# Mutations in a nanobody designed against a Bacteroidota nucleotidyltransferase family protein

Target sequence: MLHPILQHKLPEVVAICKQHRVKQLYAFGSVCTDKFDSESDIDFIISFDDLYFDDYADNYFSLESQLSKTLGRNIDLVTDRTIQNPFFRKVIEKTKTPIYE

Starting nanobody, numbered sequentially along the chain: EVQLVESGGGLVQAGGSLRLFCAASGFTSGRLPSAWLRQAPGKRREWVALILPYGETFYADSVKDRFTISRDNAKNTVSLQMNSLKPEDTAIYFCARRYDPGQLLWGQGTQVTVSS

Backbone model:
Amino acid sequence: MLHPILQHKLPEVVAICKQHRVKQLYAFGSVCTDKFDSESDIDFIISFDDLYFDDYADNYFSLESQLSKTLGRNIDLVTDRTIQNPFFRKVIEKTKTPIYE
Amino acid sequence: EVQLVESGGGLVQAGGSLRLFCAASGFTSGRLPSAWLRQAPGKRREWVALILPYGETFYADSVKDRFTISRDNAKNTVSLQMNSLKPEDTAIYFCARRYDPGQLLWGQGTQVTVSS
């Protein structure tokens, strides 16, 4: 269940993902629960289509910036590749919600 | 006051090594995405290396296997180890970090000059 801060902005988030060659975007953590509050960041798991580094870096920071502006919150973008911590993986799988695929 | 300060630049012979440091102050978290960029005279600023909040790193092809970005969250620093330096690496190097929604902060830069 998505917090309204994200739910109400889904069309904009999806449009931003399309513009940034996002392959998949999931929300996870507090924004997917009733524990989201005024101090919470919005956490996403992201994967991009294959990109050269220059395109990847521009895409990553542009995406993070546009999502942050659109949602009015700090955004934490995590990639599938870096999720090695078993506890963190459990939290992700427990709360993970598809946003864009 | 939020600030990024680069250091460690200088003159080095081709094939040499240099380590750059980026000290951050006034940030509440040390794990925000951070990057190094560079700008050579007459060229646009280009990305060099990126480190994501959970440690994943990415590099421009021109520096891959020669440069290593790393972060020390306890010291709130990001560093760039530069090995096998080439004259083409001569540039002003900037570190950048996410600060506020929609804002990327960067420092004043540090000059790296690689002589043949």

Every structure and outcome described here is a computed prediction, with no binding measurement behind it.

## F58Y

With F58Y in place, the binder is predicted to roughly match the starting design. Like the original CDR2 phenylalanine, the tyrosine packs against target Phe53 and Tyr56. Its hydroxyl adds a hydrogen bond to the latter, but binder Leu50 loses touch with that same residue. The mutation is not kept.

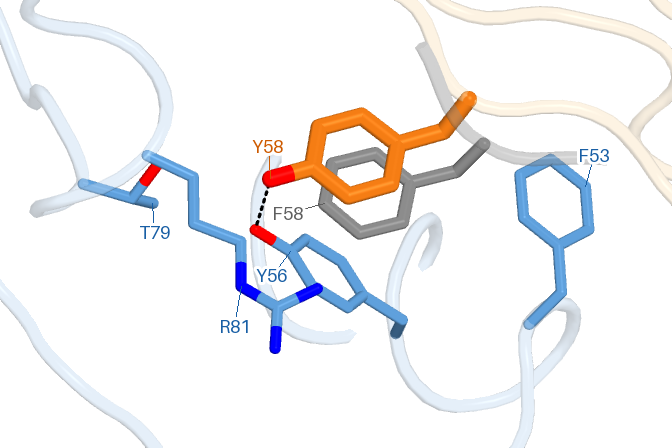
F58Y beside target Phe53, Tyr56 and Arg81, with the old side chain gray, the new one orange and target residues blue. Dashes in these pictures mark polar contacts in a single prediction; the discussion ignores those that don't recur across predictions.

## L50A/P53Y/E56Y

With L50A/P53Y/E56Y in CDR2, the modelled binder falls far below the starting design and cannot be placed reliably. Alanine shortens a leucine that lay against target Phe53, Tyr56 and Phe61, and tyrosine replaces a glutamate paired with target Arg81. Binder Pro53 only grazed the target. No single mutation can be blamed.

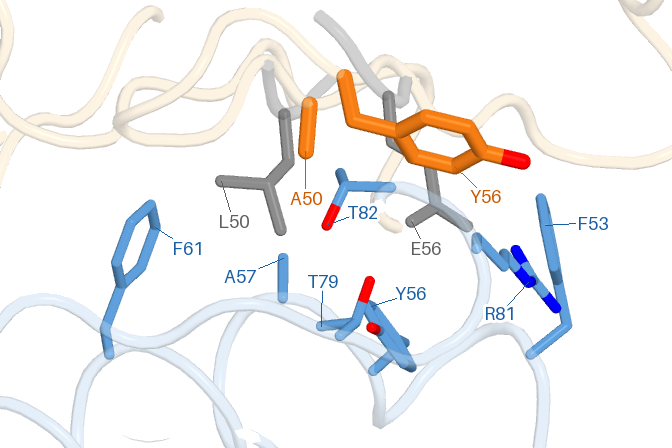
E56Y and L50A, with target Phe53, Tyr56, Phe61, Thr79 and Arg81.

## Y54F

The Y54F mutation leaves predicted affinity about the same. Without the hydroxyl, this CDR2 ring still meets target Val78 and Phe88, though no longer Thr82, so the hydroxyl seems dispensable. The starting design stays in place.

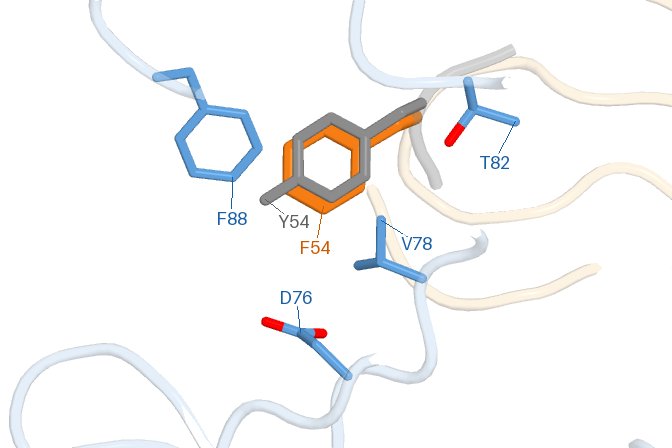
Y54F with target Asp76, Val78, Thr82 and Phe88.

## F58R

For predicted binding, F58R is beneficial. Arginine keeps the packing against target Phe53 and Tyr56, as its long side chain can lie along aromatic rings. It also brings a positive charge close to target Arg81, so the contacts do not explain the gain. This mutant becomes the best design so far.

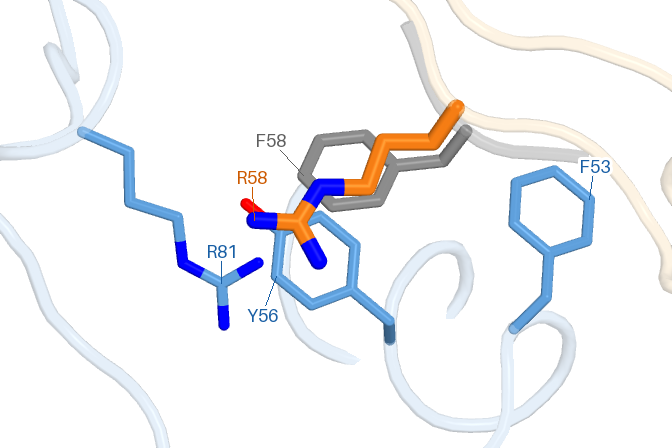
F58R with target Phe53, Tyr56 and Arg81.

## P33A/A35G/R98K

The modelled interaction of the P33A/A35G/R98K mutant keeps about the strength of the best design so far. In CDR1, Ala33 retains only target Phe61 of the proline's partners, giving up Tyr60 and Glu64, while Gly35 loses its contact with target Phe61. In CDR3, Lys98 still reaches target Glu64 but without the arginine's salt bridge. These losses seem tolerable together, but the mutations are not adopted.

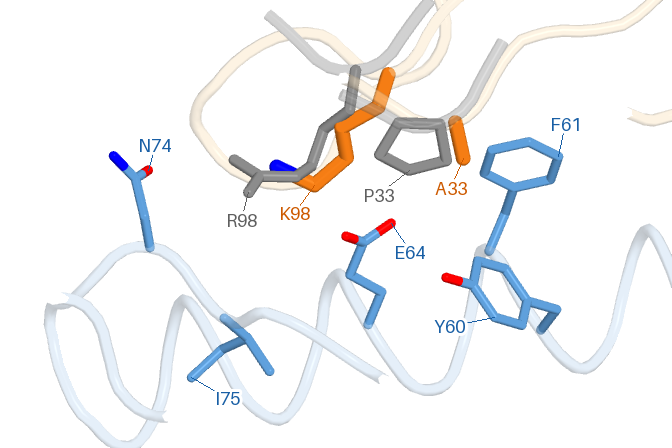
R98K and P33A, with target Tyr60, Phe61 and Glu64.

## R98F

If R98F is introduced, the prediction is impaired binding. The arginine's salt bridge to target Glu64 gives way to ring packing on target Phe61, the pose shifts, and binder Pro101 leaves target Ser68. Since lysine was tolerated in the preceding mutant, positive charge may matter more here than the particular salt bridge.

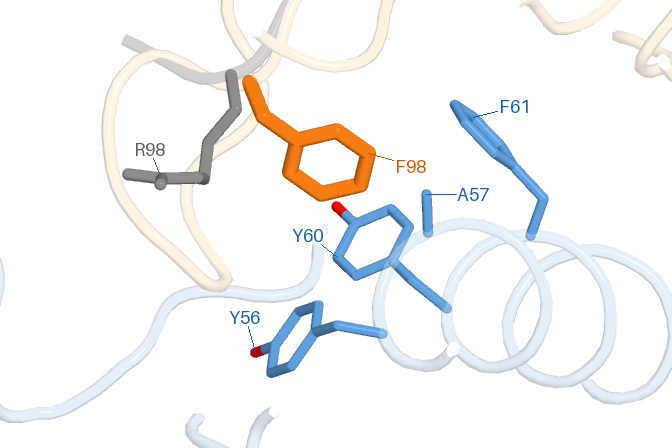
R98F with target Tyr60 and Phe61, the old binder superimposed on the new pose.

## L50G/Y59W/R98K

With L50G/Y59W/R98K in place, the binder is expected to do far worse than the best design so far, and no dependable pose emerges. Glycine removes the leucine's packing on target Phe53, Tyr56 and Phe61, while tryptophan enlarges a CDR2 residue that only brushed target Phe53. R98K was tolerated earlier, which casts suspicion on the other two without separating them.

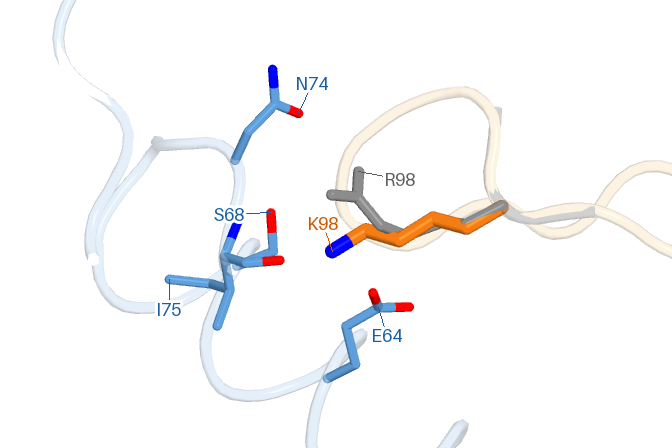
R98K near target Glu64 and Asn74, the mutant superimposed on the earlier design's pose.

## R58G

With R58G in place, the binder approximately matches the best design so far in the prediction. Glycine abandons the packing on target Phe53 and Tyr56 but also removes the like charge near target Arg81, and binder Glu56 gains a hydrogen bond to target Tyr56. Side-chain packing at binder position 58 thus appears optional. Arginine is retained.

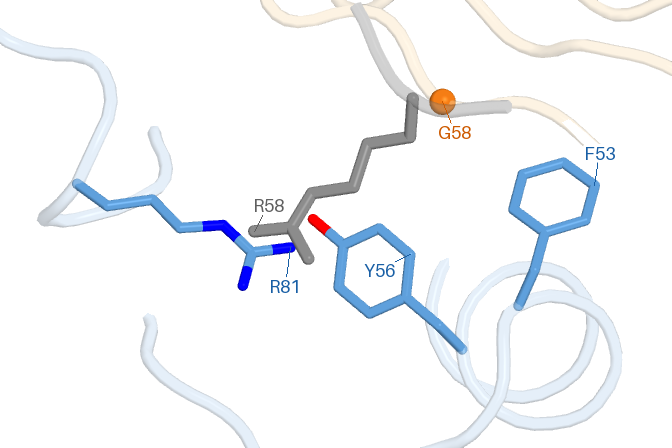
R58G with target Phe53, Tyr56 and Arg81.

## L50Q

The L50Q mutation severely compromises predicted affinity. Leucine touched target Phe53, Tyr56 and Phe61, whereas glutamine keeps only Phe61 and adds Ala57. A polar amide probably suits this aromatic patch poorly, and a new hydrogen bond from binder Arg98 to target Ser68 does not compensate. This mutant isolates the importance of binder Leu50.

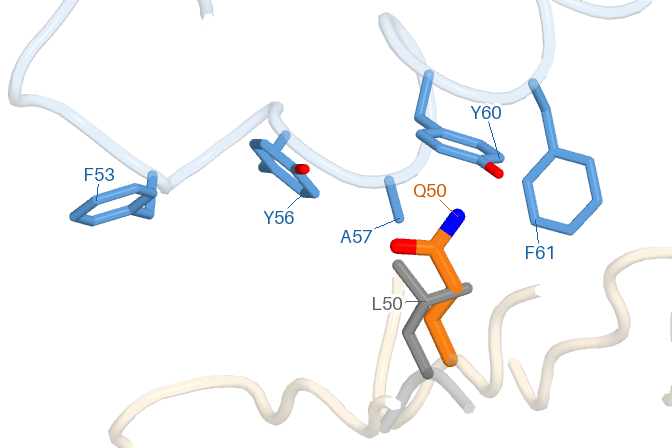
L50Q with target Phe53, Tyr56, Ala57 and Phe61.

## P53L/P101L/G102A

For modelled binding, P53L/P101L/G102A is beneficial. In CDR2, Leu53 packs on target Asp76, where proline made only glancing contacts. In CDR3, Leu101 stays against target Arg73 and trades packing on target Ser68 for a backbone hydrogen bond, which proline, lacking an amide hydrogen, cannot donate. Binder Ala102 packs on target Ser65 in place of glycine's backbone hydrogen bond. Credit cannot be divided, and all three enter the best design so far.

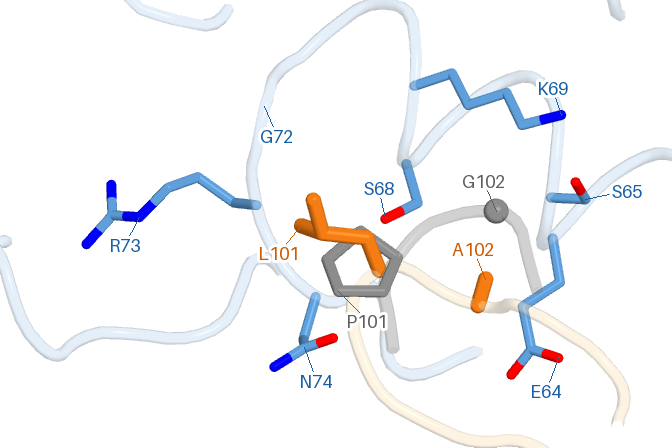
P101L and G102A, with target Ser65, Ser68, Arg73 and Asn74.

## S34Y/L50Y/Y54T

The S34Y/L50Y/Y54T mutant is predicted to lose much of the strength of the best design so far, and its position on the target is uncertain. Bulky rings replace a CDR1 serine that skimmed target Phe61 and the closely packed binder Leu50, while threonine removes the ring that met target Val78 and Phe88. Crowding and lost packing could both contribute.

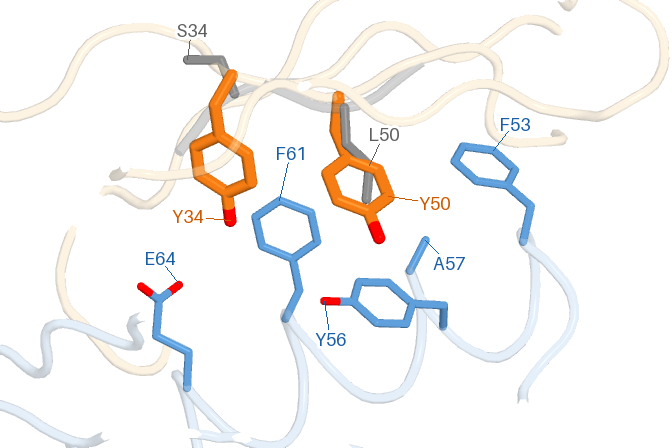
L50Y and S34Y near target Phe53, Tyr56 and Phe61, the mutant superimposed on the earlier design's pose.

## G55D

If G55D is introduced, the computed verdict for binding is improvement. Neither glycine nor aspartate at this CDR2 position touches the target consistently, and binder Leu50 loses contact with target Tyr56. The contacts leave the gain unexplained, though an effect on loop shape is possible. Asp55 joins the best design so far.

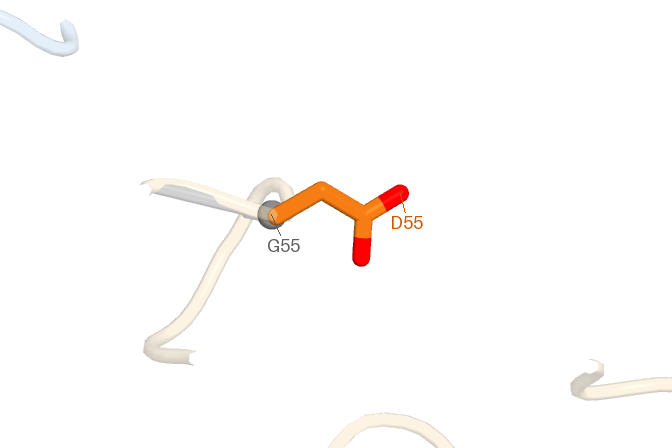
G55D, with no target residue near enough to be drawn.

## P33I/L50V/L104A

With P33I/L50V/L104A in place, the binder is predicted to trail the best design so far by a wide margin. Binder Ile33 preserves the contacts with target Tyr60 and Phe61, but Val50 reaches only target Phe53, and Ala104 in CDR3 loses target Phe61. Binder Arg98 and Ala102 also shed contacts. Uncovering target Phe61 is a plausible cause, although no mutation is isolated.

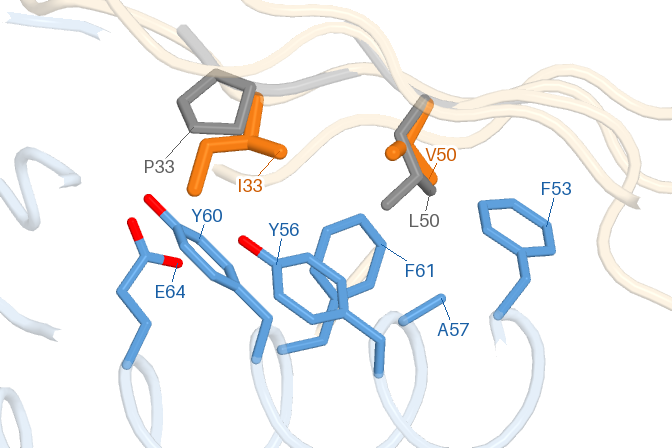
P33I and L50V, with target Phe53, Ala57, Tyr60 and Phe61.

## P33Y

With P33Y in place, the modelled binder greatly underperforms the best design so far. Tyrosine keeps the packing on target Tyr60 and Phe61 and adds a hydrogen bond to target Glu64. However, binder Arg98 loses its hydrogen bond to the backbone of target Ile75, and binder Ala102 leaves target Ser65. The large ring may displace CDR3 from a site that accommodates proline or alanine.

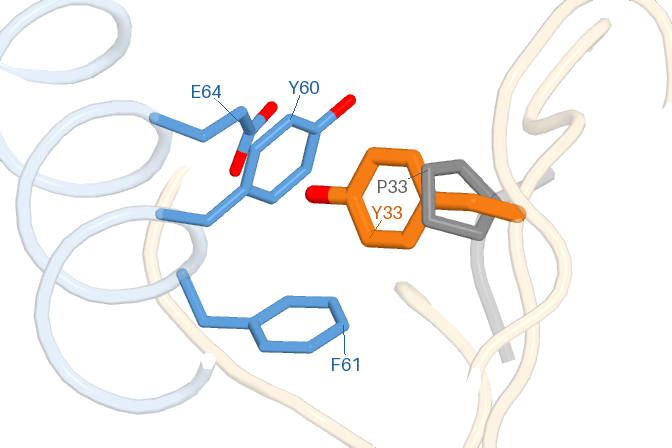
P33Y with target Tyr60, Phe61 and Glu64.

## L52R/Y54W/L104Y

The L52R/Y54W/L104Y mutations sharply reduce predicted affinity, leaving no trustworthy pose. Binder Leu52 had rested on target Tyr60, binder Tyr54 on target Thr82 and Phe88, and binder Leu104 on target Phe61. Each replacement is larger and one is charged, so a poor fit is plausible, but their effects cannot be separated.

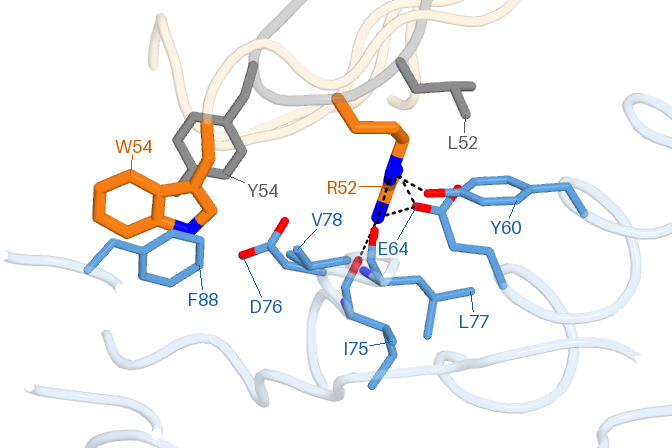
L52R and Y54W, with target Tyr60, Glu64, Val78 and Phe88.

## Y59M

For predicted binding, Y59M is essentially neutral. Tyrosine and methionine both make only slight contact with target Phe53, suggesting that this position contributes little directly. Tyrosine is kept.

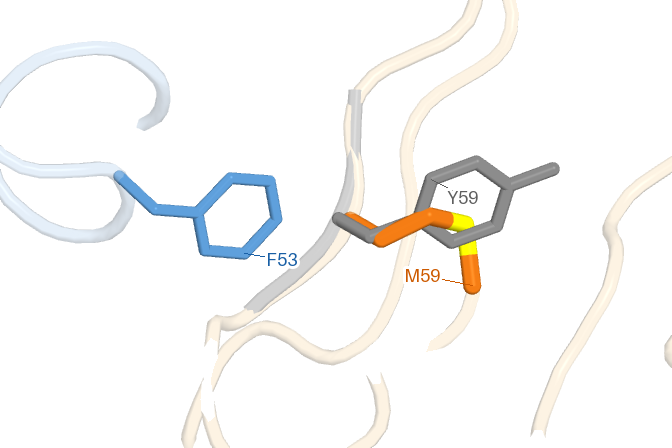
Y59M beside target Phe53.

## L53K

The modelled interaction of the L53K mutant loses strength against the best design so far. Lysine forms a salt bridge with target Asp76 but gives up leucine's packing on target Leu77. Binder Arg98 and Ala102 also lose their contacts with target Ile75 and Ser65, respectively. The ion pair apparently does not repay these losses.

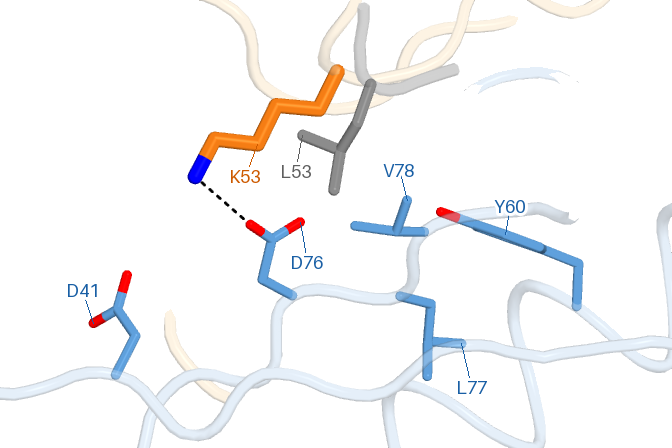
L53K with target Asp76, Leu77 and Val78.

## E56D

If E56D is introduced, binding is expected to improve. By this stage, binder Glu56 contacts only target Thr79. Aspartate keeps that hydrogen bond and recovers the salt bridge to target Arg81 seen in the starting design, perhaps because the shorter side chain positions its carboxylate better. The mutation is carried forward.

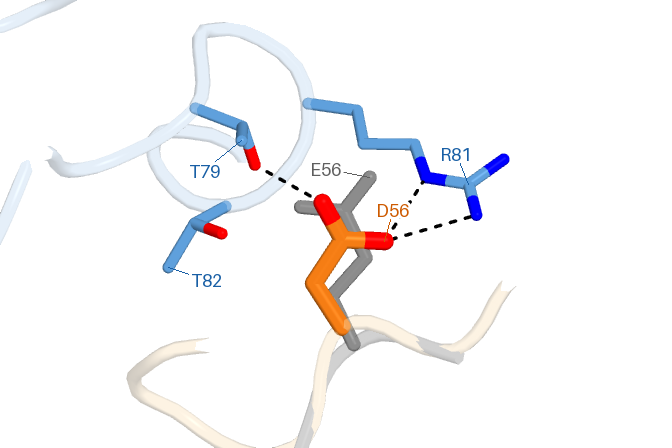
E56D with target Thr79, Arg81 and Thr82.

## L32A

With L32A in place, the binder is predicted to be about level with the best design so far. Neither side chain at this CDR1 position makes lasting contact with the target, consistent with the lack of effect. Leucine is retained.

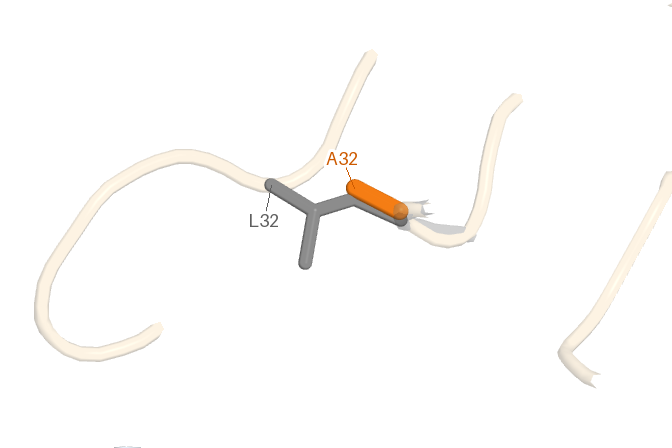
L32A, with no target residue within drawing distance.

## Final design and target preferences

The best design overall carries P53L/G55D/E56D/F58R/P101L/G102A. It is predicted to bind far better than the starting design, with a confidently modelled interface.

Final sequence: EVQLVESGGGLVQAGGSLRLFCAASGFTSGRLPSAWLRQAPGKRREWVALILLYDDTRYADSVKDRFTISRDNAKNTVSLQMNSLKPEDTAIYFCARRYDLAQLLWGQGTQVTVSS

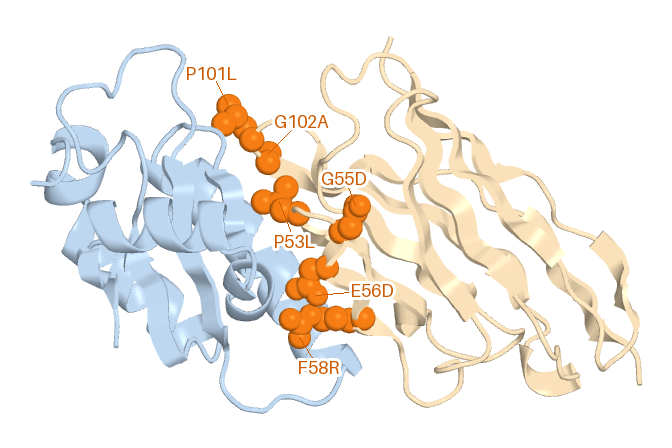
The whole final complex, with the target pale blue, the binder pale orange and side chains that differ from the start as orange spheres.

The predictions favor nonpolar cover for the target's helical patch of Phe53, Ala57, Tyr60 and Phe61, supplied by binder Pro33, Leu50, Leu52, Leu104 and framework Trp47. The tryptophan, never mutated, also hydrogen-bonds to target Asp58. Leu50 looks especially important, since every mutant replacing it fares far worse, although only glutamine is tested alone. Binder position 33 appears to need a compact side chain.

Beside this patch, the models favor leucine over lysine at binder position 53, against target Asp76 and Leu77, and accept tyrosine or phenylalanine at 54, against target Val78 and Phe88. They prefer aspartate at binder position 56, facing target Thr79 and Arg81, and a positive residue at 98, facing target Glu64. Binder Asp55 and Arg58 help for unclear reasons, while Leu101 and Ala102 are supported only together with Leu53.

The predictions argue against a polar residue at binder position 50, a bulky ring at 33 or 98, and gaining a hydrogen bond or salt bridge at the expense of neighbouring contacts.